An arginine stands near the start of a helix on HsaB, the reductase subunit of an actinomycete flavin-dependent monooxygenase and the target of this design. The same helix carries a pair of leucines, and neighboring loops and strands complete the site. Every structure here is a model of target and binder together, and every binding outcome is predicted from those models rather than measured.

The target sequence is: MFVRAVEAPVSNAPSRPATAPRGLPADQFLPLAAALPTGVSVVTSLNVLGAPMGMTSGAVCSLSCEPPLMLVCMGERSRTLTAVLGHGAFCVNVLAADATTLAERFAGRGADKFAGVSWRPGRAGAPVLTEHTVAHLACEVLRTVDGGDHTMVIGLVVEGDGRPDVLPLLYHRRRYAGFPPPP

The starting minibinder, 66 residues long, is: MTEAERKHEQTKALVREMLKEARNSKGSEDAQEINEEFKEKFLERFPELSLNALNKALFEVAAELR

That arginine is Arg79, and the binder's second helix lies against it. The third helix runs across target Leu85 and reaches the strand bearing Val141 and Asp146, while the first touches a loop at target Val48. Each variant is made from, and compared with, the best design so far, called the parent sequence.

## Variant 1: A31V

Binder Ala31, in the second helix, only grazes target Leu49. Its mutation to valine is disfavored by the calculation, and the starting design remains the parent sequence. The variant has no reliable pose, so contacts cannot explain the result. One possibility is that valine, which branches close to the backbone, suits a helix less well than alanine.

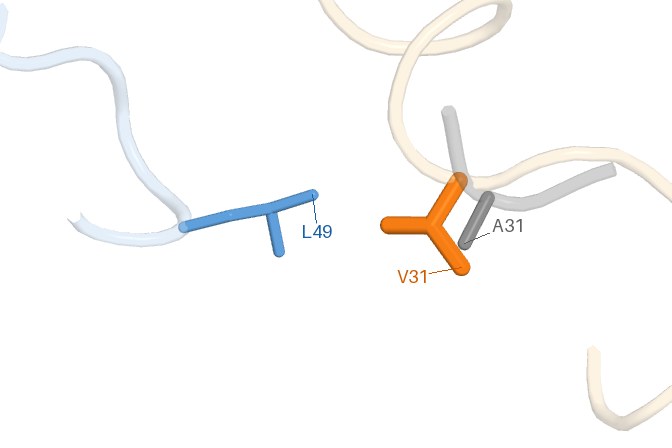
The A31V mutation beside target Leu49, with the old side chain in gray, the new one in orange and the target residue in blue. In every panel, a dashed line is a polar contact in that particular model; a bond that most other predictions lack is treated as absent in the text.

## Variant 2: R66Q

Arg66, the binder's last residue, hydrogen bonds to the backbone of target Gly86 and His87. The calculation disfavors glutamine here, and the mutation is dropped. No dependable complex emerges. The end of a helix exposes backbone carbonyls, and a long, positive arginine may serve those of the target better than a shorter, neutral amide.

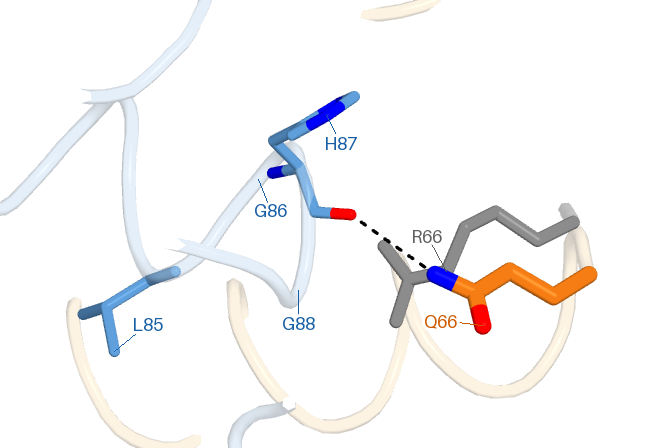
The R66Q mutation with target Leu85, Gly86, His87 and Gly88.

## Variant 3: R23M, E37R and F59S

This variant changes all three binder helices. Arg23 rests against target Val48, Glu37 brushes target Arg79, and Phe59 covers target Leu85, Val141 and Arg143. The combination is disfavored and set aside. The binder can no longer be placed with confidence. Stripping an aromatic ring from a largely nonpolar patch is a plausible cause, although the three effects cannot be separated.

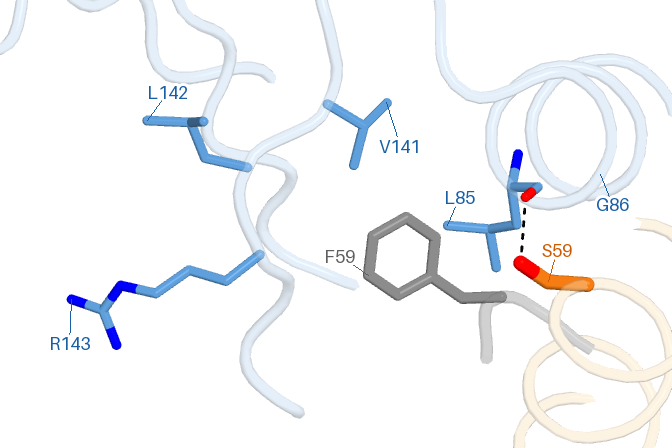
The F59S mutation with target Leu85, Gly86, Val141, Leu142 and Arg143.

## Variant 4: E36D

Glu36, in the binder's second helix, lies against target Arg79 and makes a backbone hydrogen bond to it. Aspartate keeps the charge and is one methylene shorter. This mutation is strongly favored by the calculation and enters the parent sequence.

Asp36 makes the same contacts as the glutamate, so they do not account for the gain. Perhaps the shorter, less flexible side chain holds its negative charge more steadily near the arginine.

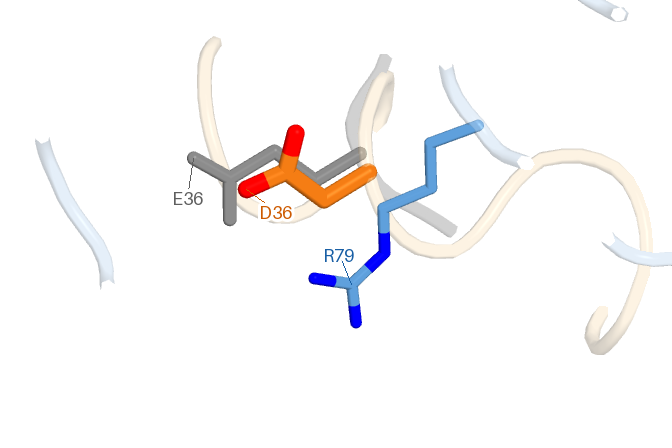
The E36D mutation beside target Arg79.

## Variant 5: N52Y

In the third helix, binder Asn52 touches target Asp146 and hydrogen bonds to it. Tyrosine in its place is strongly disfavored, so asparagine stays. The ring still meets Asp146, but the hydrogen bond is gone, as is the one from binder Asn55 to the backbone of target Glu76. A bulky side chain probably fits poorly among these polar groups and disturbs its neighbor a turn away.

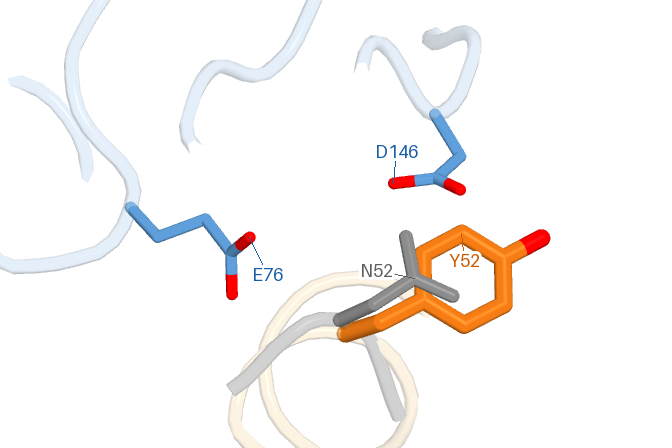
The N52Y mutation with target Glu76 and Asp146.

## Variant 6: N55R

That neighbor, binder Asn55, hydrogen bonds to both the backbone and side chain of target Glu76 and leans on Leu85. The calculation strongly disfavors its mutation to arginine, leaving the parent sequence unchanged. With no trustworthy pose, the reason is conjecture. Although Glu76 offers an opposite charge, the position also borders nonpolar surface, where burying a charged group may be costly.

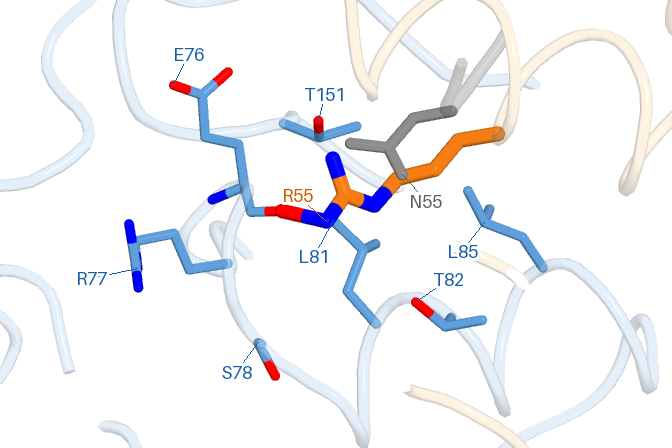
The N55R mutation among target residues including Glu76, Arg77, Leu81 and Leu85.

## Variant 7: S25W, N35E and K39I

Binder Ser25, in a loop, skims target Leu49, and Asn35 in the second helix sits against the same leucine. Binder Lys39 hydrogen bonds to target Thr82 and the backbone of Glu76 and Ser78, while lying along Arg77 and Thr82. Together the mutations are favored by the calculation, and all three are carried forward.

The binder shifts on the target. Trp25 still hardly reaches Leu49, Glu35 contacts target Leu49 and Ala51 and makes a backbone hydrogen bond to Asn47, and Ile39 keeps only the packing against Thr82. Elsewhere, binder Ala22 meets target Val48 and binder Asn55 bonds to Thr82, while binder Asn52 lets go of Asp146. The new seating may repay the lost hydrogen bonds, but no single mutation can take the credit.

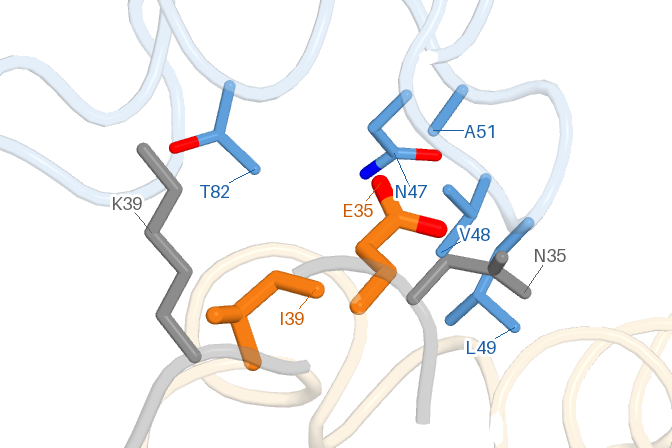
The K39I and N35E mutations with target Asn47, Val48, Leu49, Ala51 and Thr82, the old binder overlaid on the new pose.

## Variant 8: W25A and L43K

Binder Trp25 has only its glancing contact with target Leu49, and Leu43, in the second helix, has no consistent partner on the target. The calculation favors this pair of mutations, and both join the parent sequence.

Ala25 is as marginal as the tryptophan, and Lys43 sits near target Arg77, a like charge, so neither local contact explains the gain. The pose moves again, however. Binder Arg23 settles on target Val48, Ser28 hydrogen bonds to target Asn47, and Gln32 reaches target Arg79, while binder Leu19, Ala22 and Lys26 lose their packing against the target's Val48 and Leu49 loop. The benefit may lie in this rearrangement.

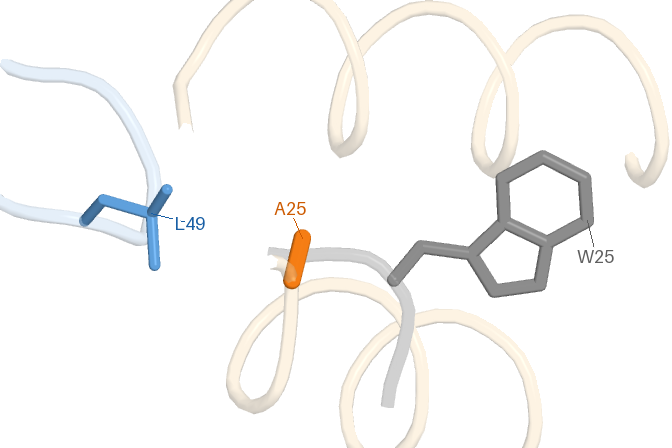
The W25A mutation beside target Leu49, the old binder overlaid on the new pose.

## Variant 9: A22Y, A31F and I39A

Binder Ala22, in the first helix, and Ala31, in the second, both lie at the fringe of target Val48 and Leu49. Ile39 now has no steady hold on the target. This set is disfavored by the calculation and is not kept.

Tyr22 does reach Val48, and Phe31 spreads over target Asn47, Val48 and Leu49, while Ala39 finds no regular partner. Some contacts appear elsewhere, but those of binder Arg23 and Ser28 with this loop vanish. The rings may displace useful interactions as they add their own, though I39A could also contribute.

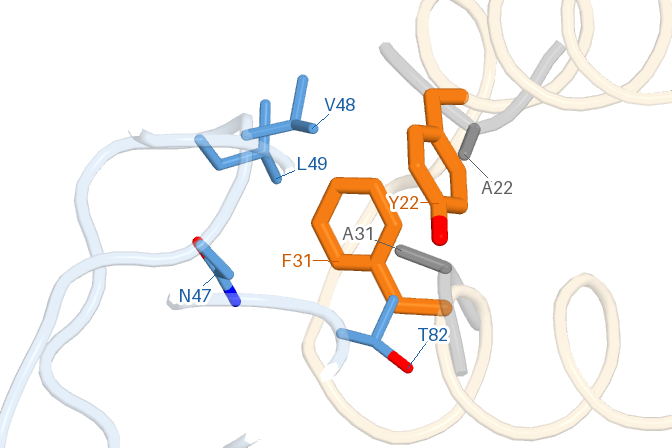
The A31F and A22Y mutations with target Asn47, Val48, Leu49 and Thr82.

## Variant 10: N52Y and F59L

In the current pose, binder Asn52 touches target Asp146 and hydrogen bonds to Glu76, Thr151 and the backbone of Gly148 and His150. Binder Phe59 lies across target Leu85, Val141, Leu142 and Arg143. Mutating both is strongly disfavored, and the parent sequence stands. There is no convincing pose to inspect. N52Y fares badly alone in variant 5, so it is a likely contributor, and the effect of F59L remains unknown.

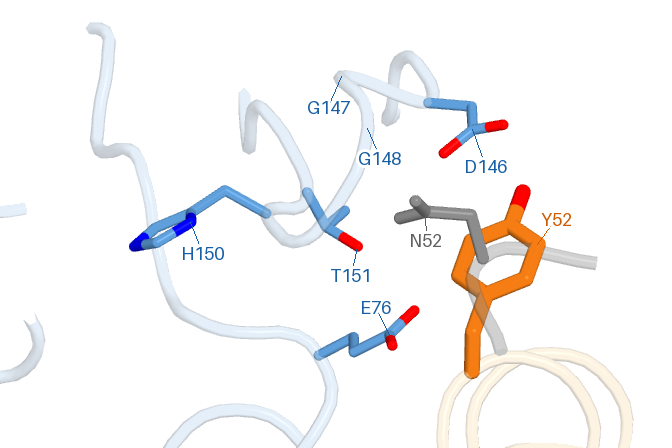
The N52Y mutation with target Glu76, Asp146, Gly148, His150 and Thr151.

## Variant 11: N52K

Here binder Asn52, with the same web of hydrogen bonds beside target Asp146, becomes lysine. The calculation disfavors the change, and asparagine is retained.

Lys52 forms a salt bridge with Asp146, touches Glu76 and keeps the bond to the Gly148 backbone, but gives up the other hydrogen bonds. Binder Arg23, Ser28 and Gln32 also lose their contacts, as Leu19 and Ala22 return to the target loop. A salt bridge apparently cannot replace a compact amide that both donates and accepts hydrogen bonds.

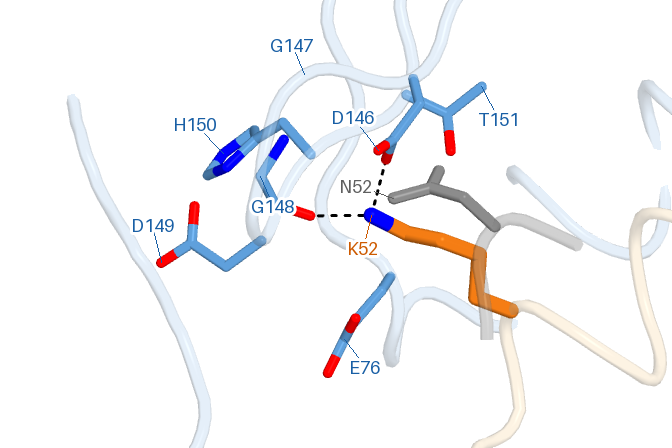
The N52K mutation with target Glu76 and the stretch from Asp146 to Thr151.

## Variant 12: N55Y

Binder Asn55 now bonds to the backbone of target Glu76 and rests on Leu85. Tyrosine at this position is favored by the calculation and becomes part of the parent sequence.

Tyr55 lies against target Glu76, Leu81 and Leu85 and hydrogen bonds to the backbone of Arg77. Binder Glu35 gains contact with target Thr82, although Leu51 leaves target Arg77 and Phe59 leaves target Arg143. Set beside N55R, this suggests that there is room for a large side chain if it offers a neutral, largely nonpolar surface to the leucines.

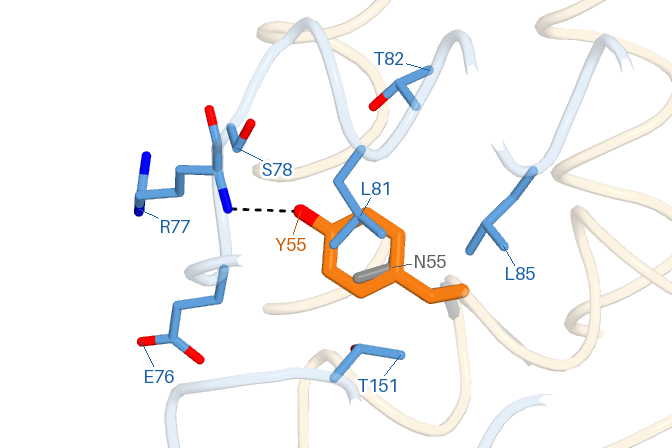
The N55Y mutation among target residues including Glu76, Arg77, Leu81 and Leu85.

## Variant 13: Q32D

Gln32, a helical turn from Asp36 in the binder, lies against target Arg79 and hydrogen bonds to it. The calculation favors aspartate here, and the mutation is kept.

Asp32 stays against Arg79 and now forms a salt bridge with it. Binder Glu35 gains its own salt bridge to Arg79 and a hydrogen bond to Thr82, and binder Ile39 meets target Arg77. Surrounding the arginine with complementary charge is the likely benefit.

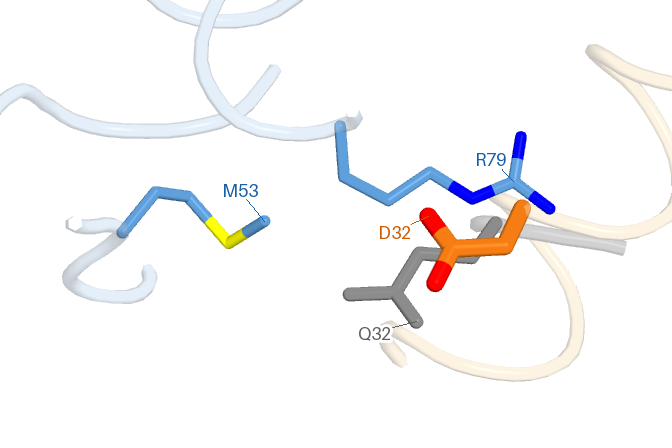
The Q32D mutation with target Met53 and Arg79.

## Variant 14: E40Y

Glu40, further along the binder's second helix, forms a salt bridge with target Arg77. Its mutation to tyrosine is neither clearly favored nor disfavored, so the parent sequence keeps glutamate. Tyr40 makes no lasting contact, and binder Ile39 also slips off Arg77. These interactions seem to contribute little, perhaps because they are exposed to water.

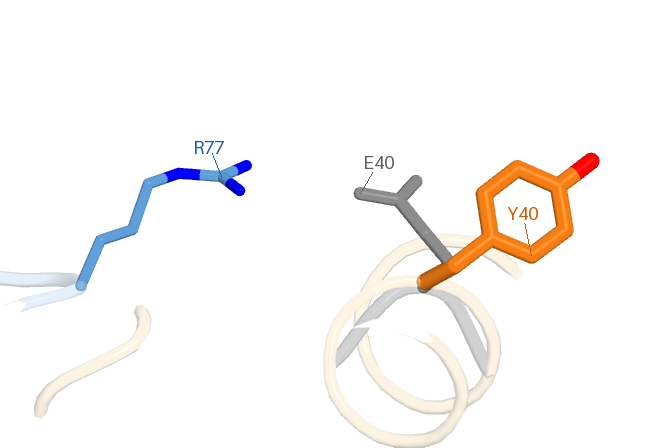
The E40Y mutation beside target Arg77.

## Variant 15: R23K

Binder Arg23, in the first helix, rests against target Val48. The calculation is essentially indifferent to lysine here, and arginine stays. Lys23 makes the same contact, although binder Ile39 loses touch with target Arg77. Either long side chain can presumably offer the valine a similar hydrocarbon surface.

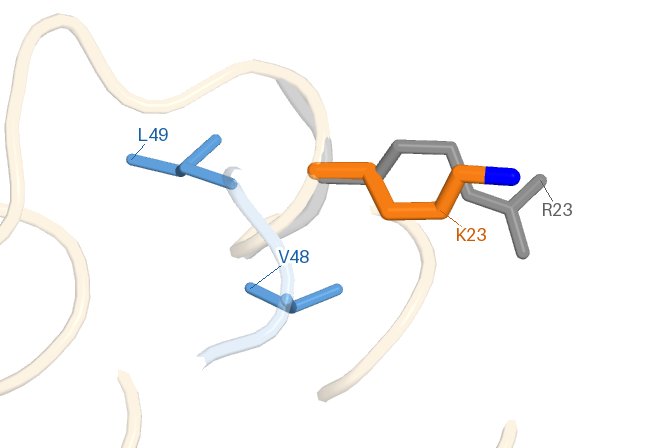
The R23K mutation with target Val48 and Leu49.

## The resulting design

The best design is variant 13, which carries S25A, Q32D, N35E, E36D, K39I, L43K and N55Y relative to the start. The calculation strongly favors it over the starting design and predicts its interface with confidence.

Its sequence is: MTEAERKHEQTKALVREMLKEARNAKGSEDADEIEDEFIEKFKERFPELSLNALYKALFEVAAELR

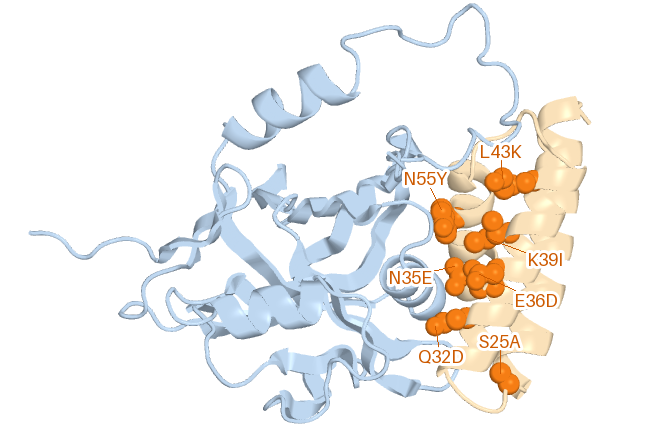
The whole final complex, with the target in pale blue, the binder in pale orange and the side chains that differ from the start as orange spheres.

## What this target wants

The predictions favor acidic side chains around target Arg79. Binder Asp32, Glu35 and Asp36 all form salt bridges with it in the final model, and single mutations support aspartate at both 32 and 36. The salt bridge from binder Glu40 to target Arg77 appears dispensable, and binder position 23 accepts arginine or lysine.

Along the third helix, the predictions favor nonpolar cover for target Leu85 and its neighbors, supplied by binder Tyr55, Leu58 and Phe59, with the most direct evidence for the tyrosine. On either side, they favor keeping polar anchors: a compact asparagine at binder position 52, facing target Asp146, Gly148 and Thr151, and an arginine at 66 for the backbone of target Gly86 and His87.

The predictions argue against tyrosine or lysine at binder position 52, arginine at 55, glutamine at 66 and valine at 31. Shrinking Phe59 or crowding the target's Val48 and Leu49 loop with aromatic rings also looks unpromising, though that evidence comes only from variants with several mutations.